# Designing a minibinder against a DUF971 domain-containing protein

The target was a DUF971 domain-containing protein from Blastocatellia bacterium, possibly a single domain of it.

Target sequence: MNAHAAVRPRAIKKIGASELHILWSDGHTSIYRASYLRRHCRCALCVDEWTGRPLLAPEAIPDDLTIVSVELVGQYALHFQWSDGHSTGIYPFAQLRALCPCEQCAGASSSHAPLT

Starting binder sequence: SLEDFANDPENQKLHIRVVNRLNKIKHDIEQYGKEKGVDTSGIVSLIELIIKILNKIFNLFNKYKIEDQ

Backbone model:
């Protein structure tokens, strides 16, 4: 169930060089490492637009990757400049919410619903 | 109106798709230039300008702020 489509950020914070924190309108706080977001880039250089096949080798992304800059794209997405020189990724808020790496959200992307 | 256009979710999805395609085209042109020894900087710069203009249109009505700590 994609219940995150209507969720909007209430606060977006870049914390140091390597973390992005988003407080969502549903009360959830997502904490993202730069390397984690970079590995999930869905731009046409990272995912083949015709086949959906990944073009990015996640192991090529260093764990200490940093965010050079982050900016809003309209009122619906973020655009990052990464320290590896990659700058083509646009991440809609719905995608970011779905990517939340916390145990509750990561479990929800499996074949069972998280509970209480 | 321009604001209604920029706030329409379908136009926002289209915006992201168009920018992704333009960046892919730019990359492919750059690769072609490297392989063939052809200067592609003019057309690459034009693509970059188009992306910049598209992003500016959609950012005119931005209400969010990113805090840098």

Every structure and effect described here was computed from a model of the complex rather than measured.

## The binder's strand and the surface around target Y76

The first candidate combined F58E and E67G. Binder F58, in helix 3, had packed on target Y76, while E67, in the binder's strand, made backbone hydrogen bonds with target I12 and K14 and rested against K13. The pair was predicted to weaken binding. G67 kept the backbone bonds but lost the side-chain contact, E58 only grazed target G74 and Y76, and binder H15 lost its hydrogen bond to Y76. Lost packing at either site could have been responsible.

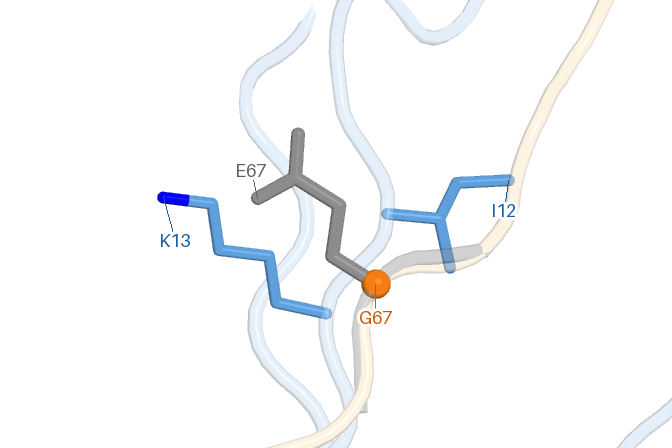
E67G beside target I12 and K13, with the old side chain in gray, the new one in orange and target residues in blue. Dashes in these pictures mark polar contacts in a single prediction; some don't hold up in repeat predictions, and the text doesn't count them.

Next, Q12P replaced a helix 2 glutamine that lay against target Y76, and E67I altered the strand residue beside target K13. The modelled interaction got weaker, and the binder could not be placed reliably. Proline lacks the backbone hydrogen that a helix needs and may have distorted helix 2, although the isoleucine could also have contributed.

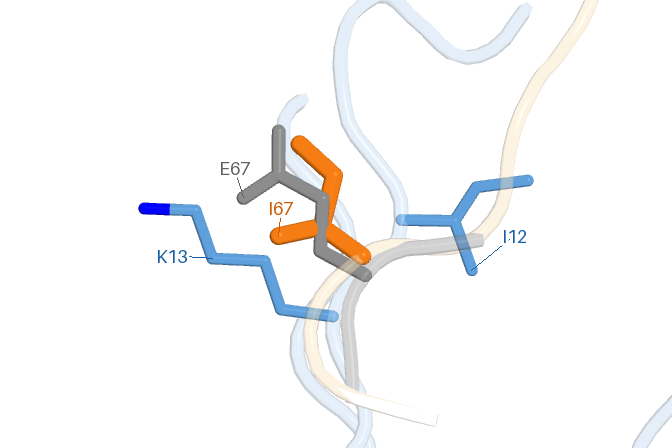
E67I with target I12 and K13.

The following candidate paired F61H, at a loop residue whose backbone hydrogen-bonded to target Q75, with E67D in the strand. Predicted binding was essentially unchanged, and the starting design remained the running best. Both new residues kept their predecessors' contacts, and binder N59 gained packing on target G74. Bonds made through the backbone can plausibly survive such side-chain swaps.

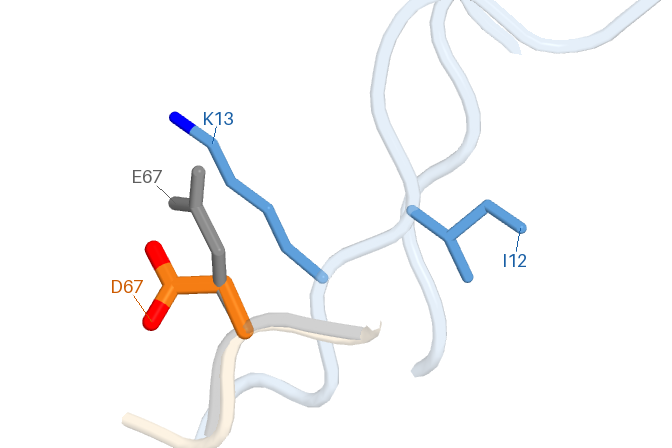
E67D next to target I12 and K13.

Q12N shortened the side chain lying on target Y76, and was accompanied by N55H at a helix 3 position with no stable target contact. Together they were predicted to strengthen binding, and this candidate became the running best. N12 still packed on Y76 and added a hydrogen bond involving the backbone, while H55 reached target V73. These gains apparently outweighed the loss of binder F58's packing on Y76, though their separate shares are unknown.

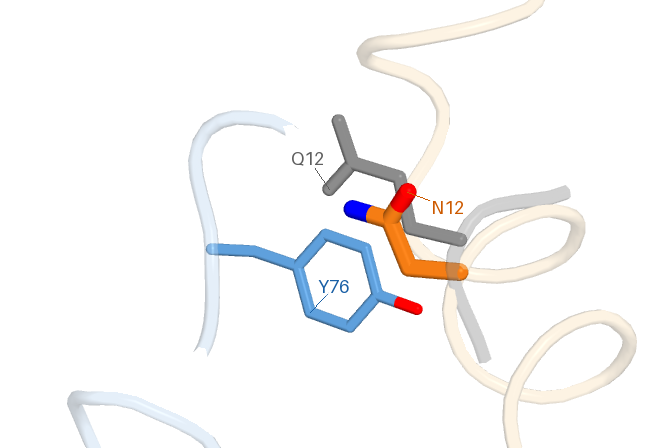
Q12N alongside target Y76.

N12F then replaced that asparagine at target Y76, while Q69R changed a strand residue that paired with the backbone of target K14 and packed on I15. This candidate was predicted to bind far worse. F12 spread over target V73, Y76 and A77 without the hydrogen bond. Binder H15 and I16 both lost hold of Y76, although N7 gained a bond to it. R69 kept the strand contacts but brought a positive charge close to target K13. Crowding and charge repulsion were both plausible causes.

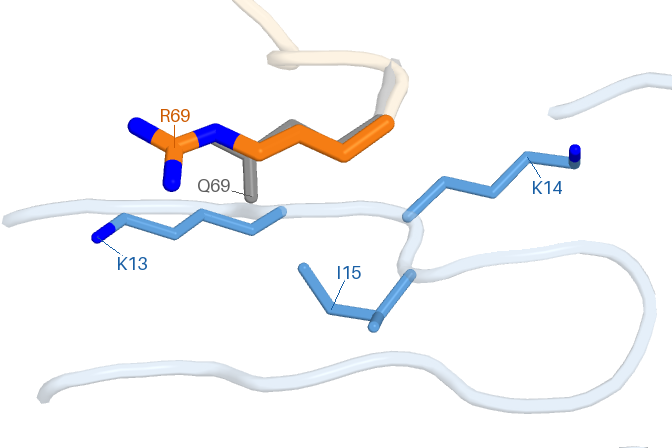
Q69R with target K13, K14 and I15.

## Helices 2 and 3 and the adjoining loop

Binder R21, in helix 2, formed a salt bridge with target E49. R21Y was tried along with E67D, again at the strand position beside target K13. The modelled interaction became much weaker. Y21 merely packed on E49, whereas D67 preserved the strand contacts and binder D68 gained packing on target K14. Since E67D had appeared earlier with no net effect, the lost salt bridge was the likelier cause.

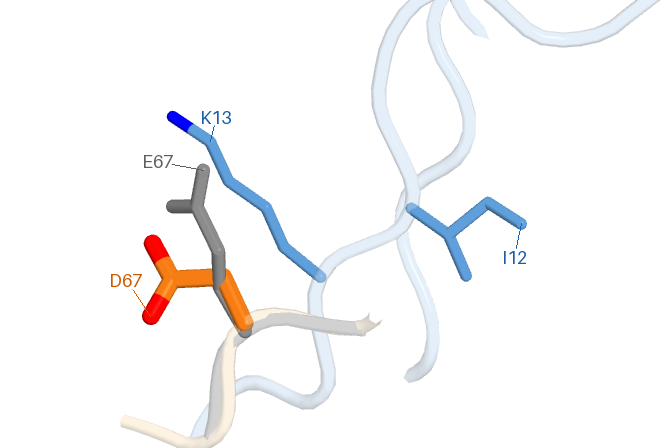
E67D near target I12 and K13.

F58Y and N62Y introduced tyrosines where binder F58 brushed target G74, Q75 and Y76 and where loop residue N62 packed on target L72. Predicted binding fell sharply. No dependable arrangement of the complex emerged, so the contacts offered no explanation, though the loop may have lacked room for a ring.

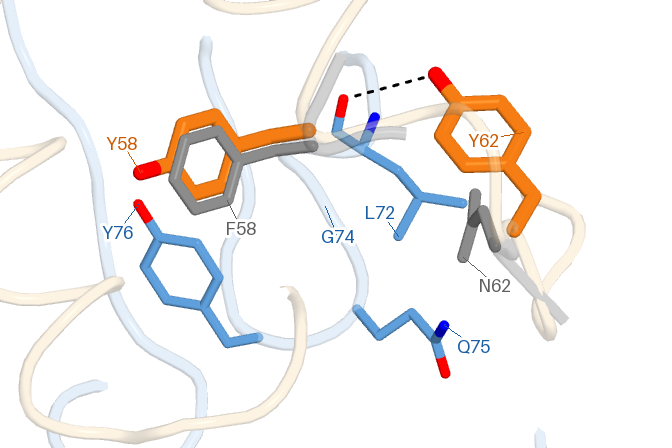
N62Y and F58Y with target L72, G74, Q75 and Y76.

The same F58Y change, at the fringe of target residues 74 to 76, was then combined with I16M. Binder I16 had packed on target Y76, I90 and P92. The combination was predicted to diminish binding. M16 retained I90 and P92 but left Y76, as did Y58, while binder K24 gained contact with target A44. Poorer coverage of the target's tyrosine may have been the cost.

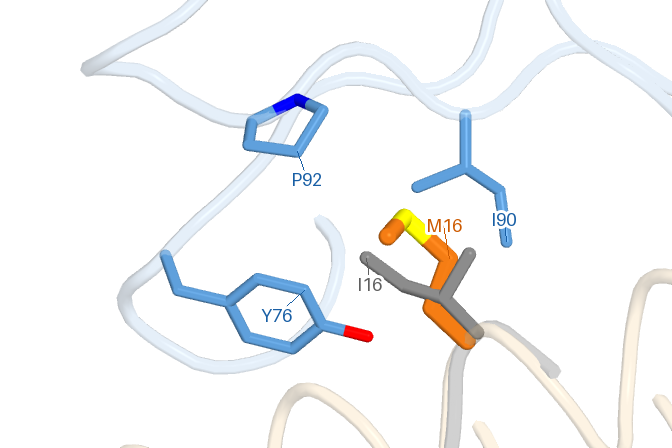
I16M among target Y76, I90 and P92.

H55N restored asparagine in place of the histidine on target V73, and N62T replaced the loop residue on target L72. This candidate was predicted to bind worse. N55 made no lasting contact, and T62 exchanged the packing on L72 for a hydrogen bond to the backbone of target G74. The new bond seemingly could not compensate for leaving those hydrophobic side chains.

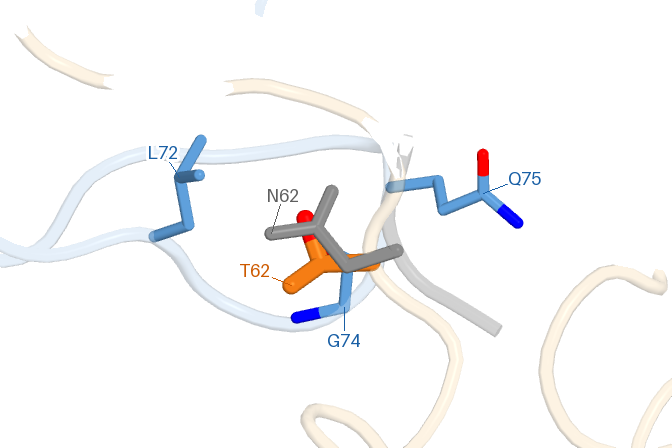
N62T with target L72, G74 and Q75.

I16V trimmed the residue spanning target Y76, I90 and P92, while K65F replaced a loop lysine that made only glancing contact with target I12 and L72. These changes were predicted to boost binding and were carried into the running best. V16 packed on Y76 alone, which suggested, given the methionine result, that this was its most useful partner. Binder K24 and K63 gained packing on target A44 and Q75, respectively. F65 remained as peripheral as the lysine, so direct contacts did not explain any benefit from it.

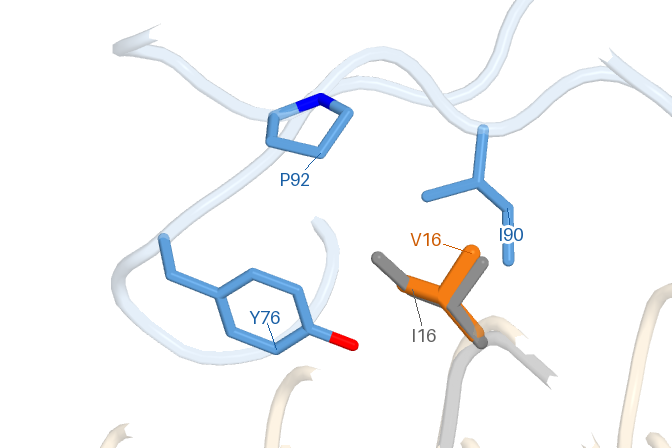
I16V beside target Y76, I90 and P92.

## The loop along target L72 and Q75, and its flanking contacts

N20D and K63E both introduced acidic residues. Binder N20 had skimmed target R42, C43, A44 and T88, and K63 had packed on target Q75. Binding was predicted to weaken. Yet D20 packed on C43 and A44 and hydrogen-bonded to the A44 backbone, E63 made a backbone bond to Q75, and binder Y64 gained packing on target R8. The contacts did not account for the result, although stripping water from a carboxylate can cost more than a new bond repays.

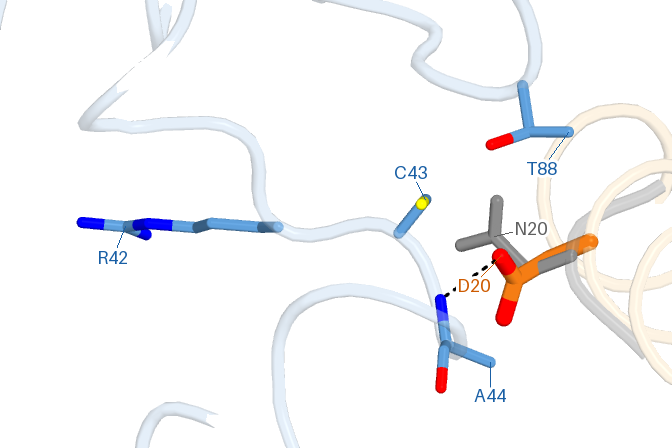
N20D with target R42, C43, A44 and T88.

Binder Y64 hydrogen-bonded to target R8 and nestled among P9, L72, Q75 and F93. Y64W enlarged it, while F65K returned lysine to the edge of target I12 and L72. The candidate was predicted to bind much worse. W64 touched target P9, R10 and L72, giving up the R8 bond, Q75 and F93, and binder K63 also slipped off Q75. K65 stayed marginal. Tryptophan probably fitted the tyrosine's site poorly, but the loss of F65 may also have mattered.

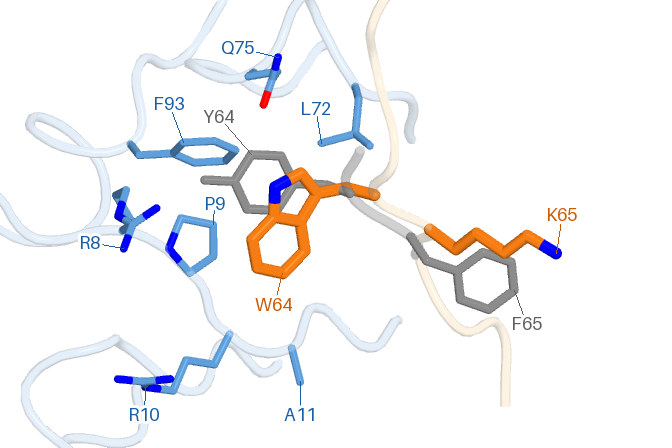
Y64W and F65K with target R8, P9, R10, A11, L72, Q75 and F93.

N7Q and N12R lengthened the binder asparagines that hydrogen-bonded to target Q75 and Y76, respectively. The modelled interaction weakened greatly, leaving the binder's position uncertain. Longer side chains may have overshot the spacing that these bonds required.

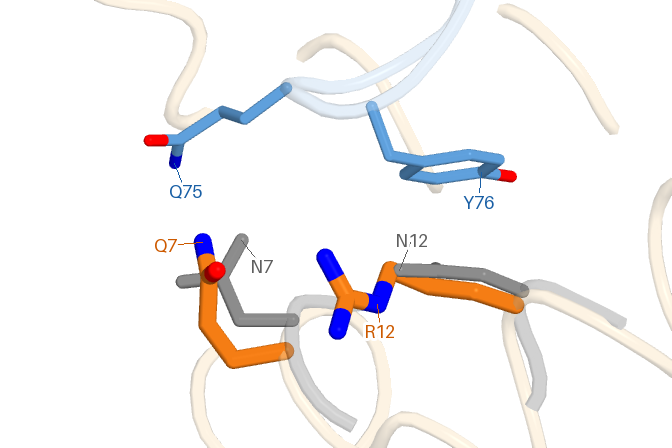
N12R and N7Q near target Q75 and Y76.

H15F replaced the helix 2 histidine bonded to target Y76, and N62Y again altered the residue on target L72. A large loss of binding was predicted, with no trustworthy placement of the binder. Phenylalanine cannot supply histidine's side-chain hydrogen bond, but N62Y had featured in a similar result before and could have sufficed.

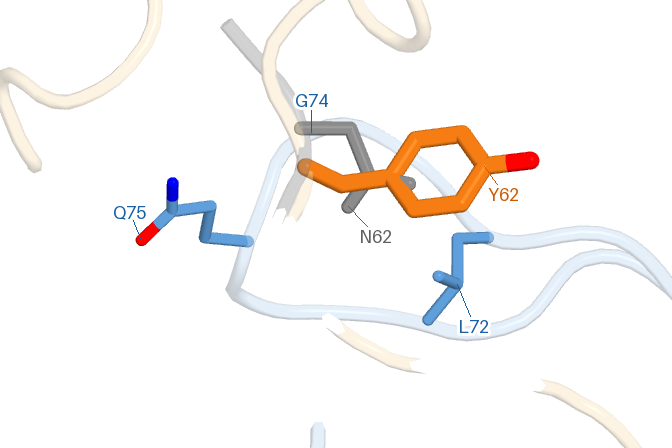
N62Y beside target L72, G74 and Q75.

F58A removed a ring that lightly touched target G74 and Y76, and K63R changed the lysine on target Q75. Together they were predicted to diminish binding severely, and the model settled on no clear binding mode. Every candidate replacing F58 had lost ground despite its by now slight target contact, so it may have supported the binder's own fold. It was never changed alone, however.

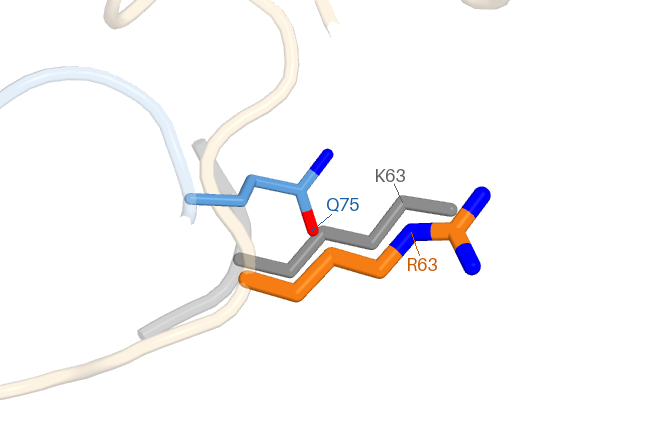
K63R next to target Q75.

N12Y placed a ring at the position bonded to target Y76, while Y64A removed the one lying among target R8, P9, L72, Q75 and F93. This candidate was predicted to bind far worse, and its contacts could not be assigned reliably. Alanine would have left the tyrosine's site largely empty, and the result also fitted the poor showing of other large residues at binder position 12.

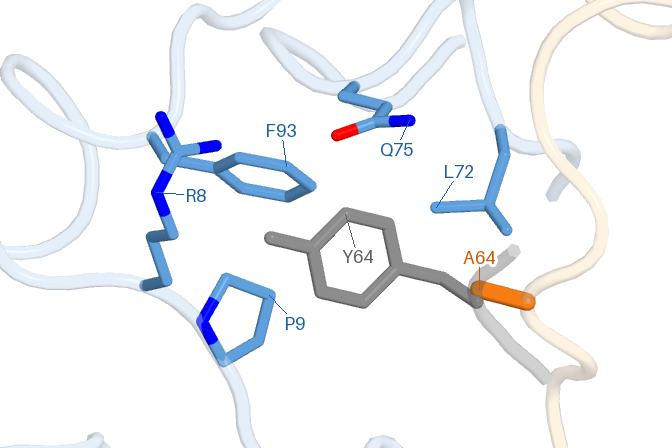
Y64A with target R8, P9, L72, Q75 and F93.

N62S shortened the residue packed on target L72, and F65K again replaced the phenylalanine bordering target I12 and L72. The modelled interaction got markedly weaker. Like threonine before it, S62 left L72 and bonded to the backbone of target G74. K65 again hardly met the target. Both candidates restoring this lysine fared badly, hinting that F65 helped shape the loop, although each carried another suspect change.

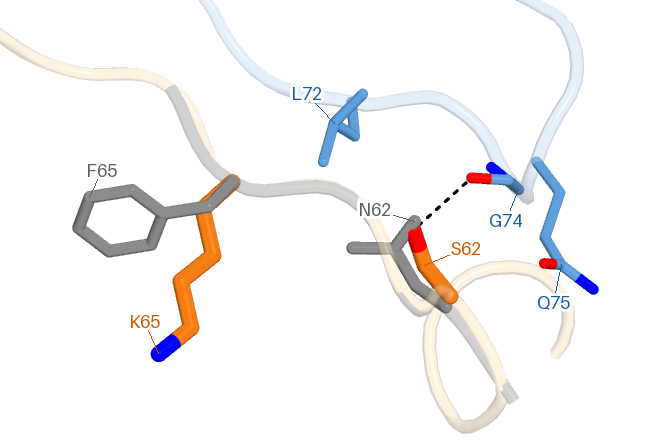
N62S and F65K with target L72, G74 and Q75.

A6V altered a helix 1 residue with no persistent target contact, and D68Q replaced the strand aspartate that formed a salt bridge with target K14. The pair was predicted to strengthen binding and entered the running best. V6 still made no steady contact, Q68 packed on K14, and binder Q69 gained a backbone hydrogen bond with target G16. Extended strand pairing may have more than repaid the salt bridge, since glutamine generally suits a strand better than aspartate, but an indirect effect of V6 could not be excluded.

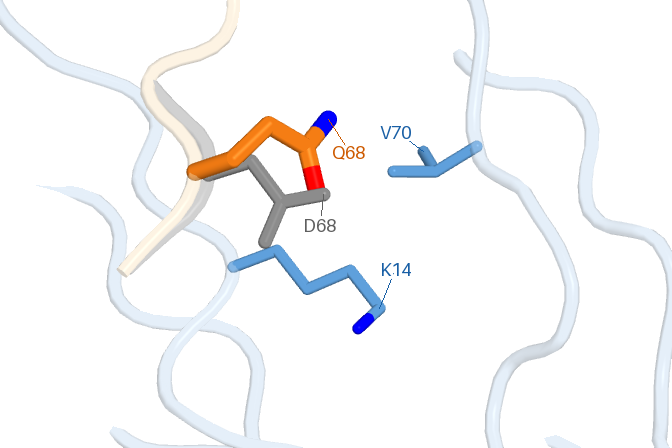
D68Q with target K14 and V70.

## The assembled interface

The best design overall carried A6V, Q12N, I16V, N55H, K65F and D68Q. It was predicted to bind far better than the starting design, and its interface was modelled with confidence.

Final binder sequence: SLEDFVNDPENNKLHVRVVNRLNKIKHDIEQYGKEKGVDTSGIVSLIELIIKILHKIFNLFNKYFIEQQ

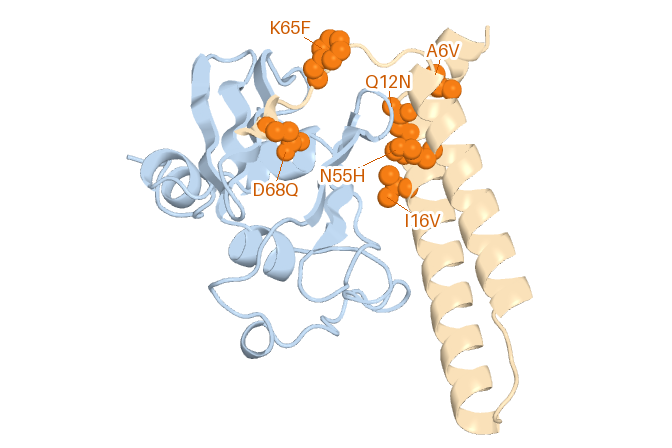
The whole final complex, with the target in pale blue, the binder in pale orange and the side chains that differ from the start as orange spheres.

Because changes always came in pairs, preferences at single positions remained inferences. Around target Q75 and Y76, the predictions favored compact hydrogen-bonding residues, namely binder N7, N12 and H15, with the small hydrophobic V16 against the tyrosine. Along target residues 70 to 75, they favored H55 on V73, N59 bonding to the backbone, N62 on L72 and an aliphatic I66 reaching across to target I12. Tyrosine suited binder position 64, among target P9, L72, Q75 and F93, and phenylalanine was favored at 58 and 65 despite little direct contact.

Binder residues 67 to 69 were best kept as a strand pairing with target I12, K14 and G16, with an acidic residue at 67 and glutamines at 68 and 69. On helix 2, the predictions favored a positive residue at 21 to meet target E49, while V19, N23, K24 and H27 covered target I90, T88, A44 and L45. They argued against proline or bulky residues at binder position 12, a positive charge next to target K13, resizing Y64, and giving up the packing on target L72 for a hydrogen bond to G74.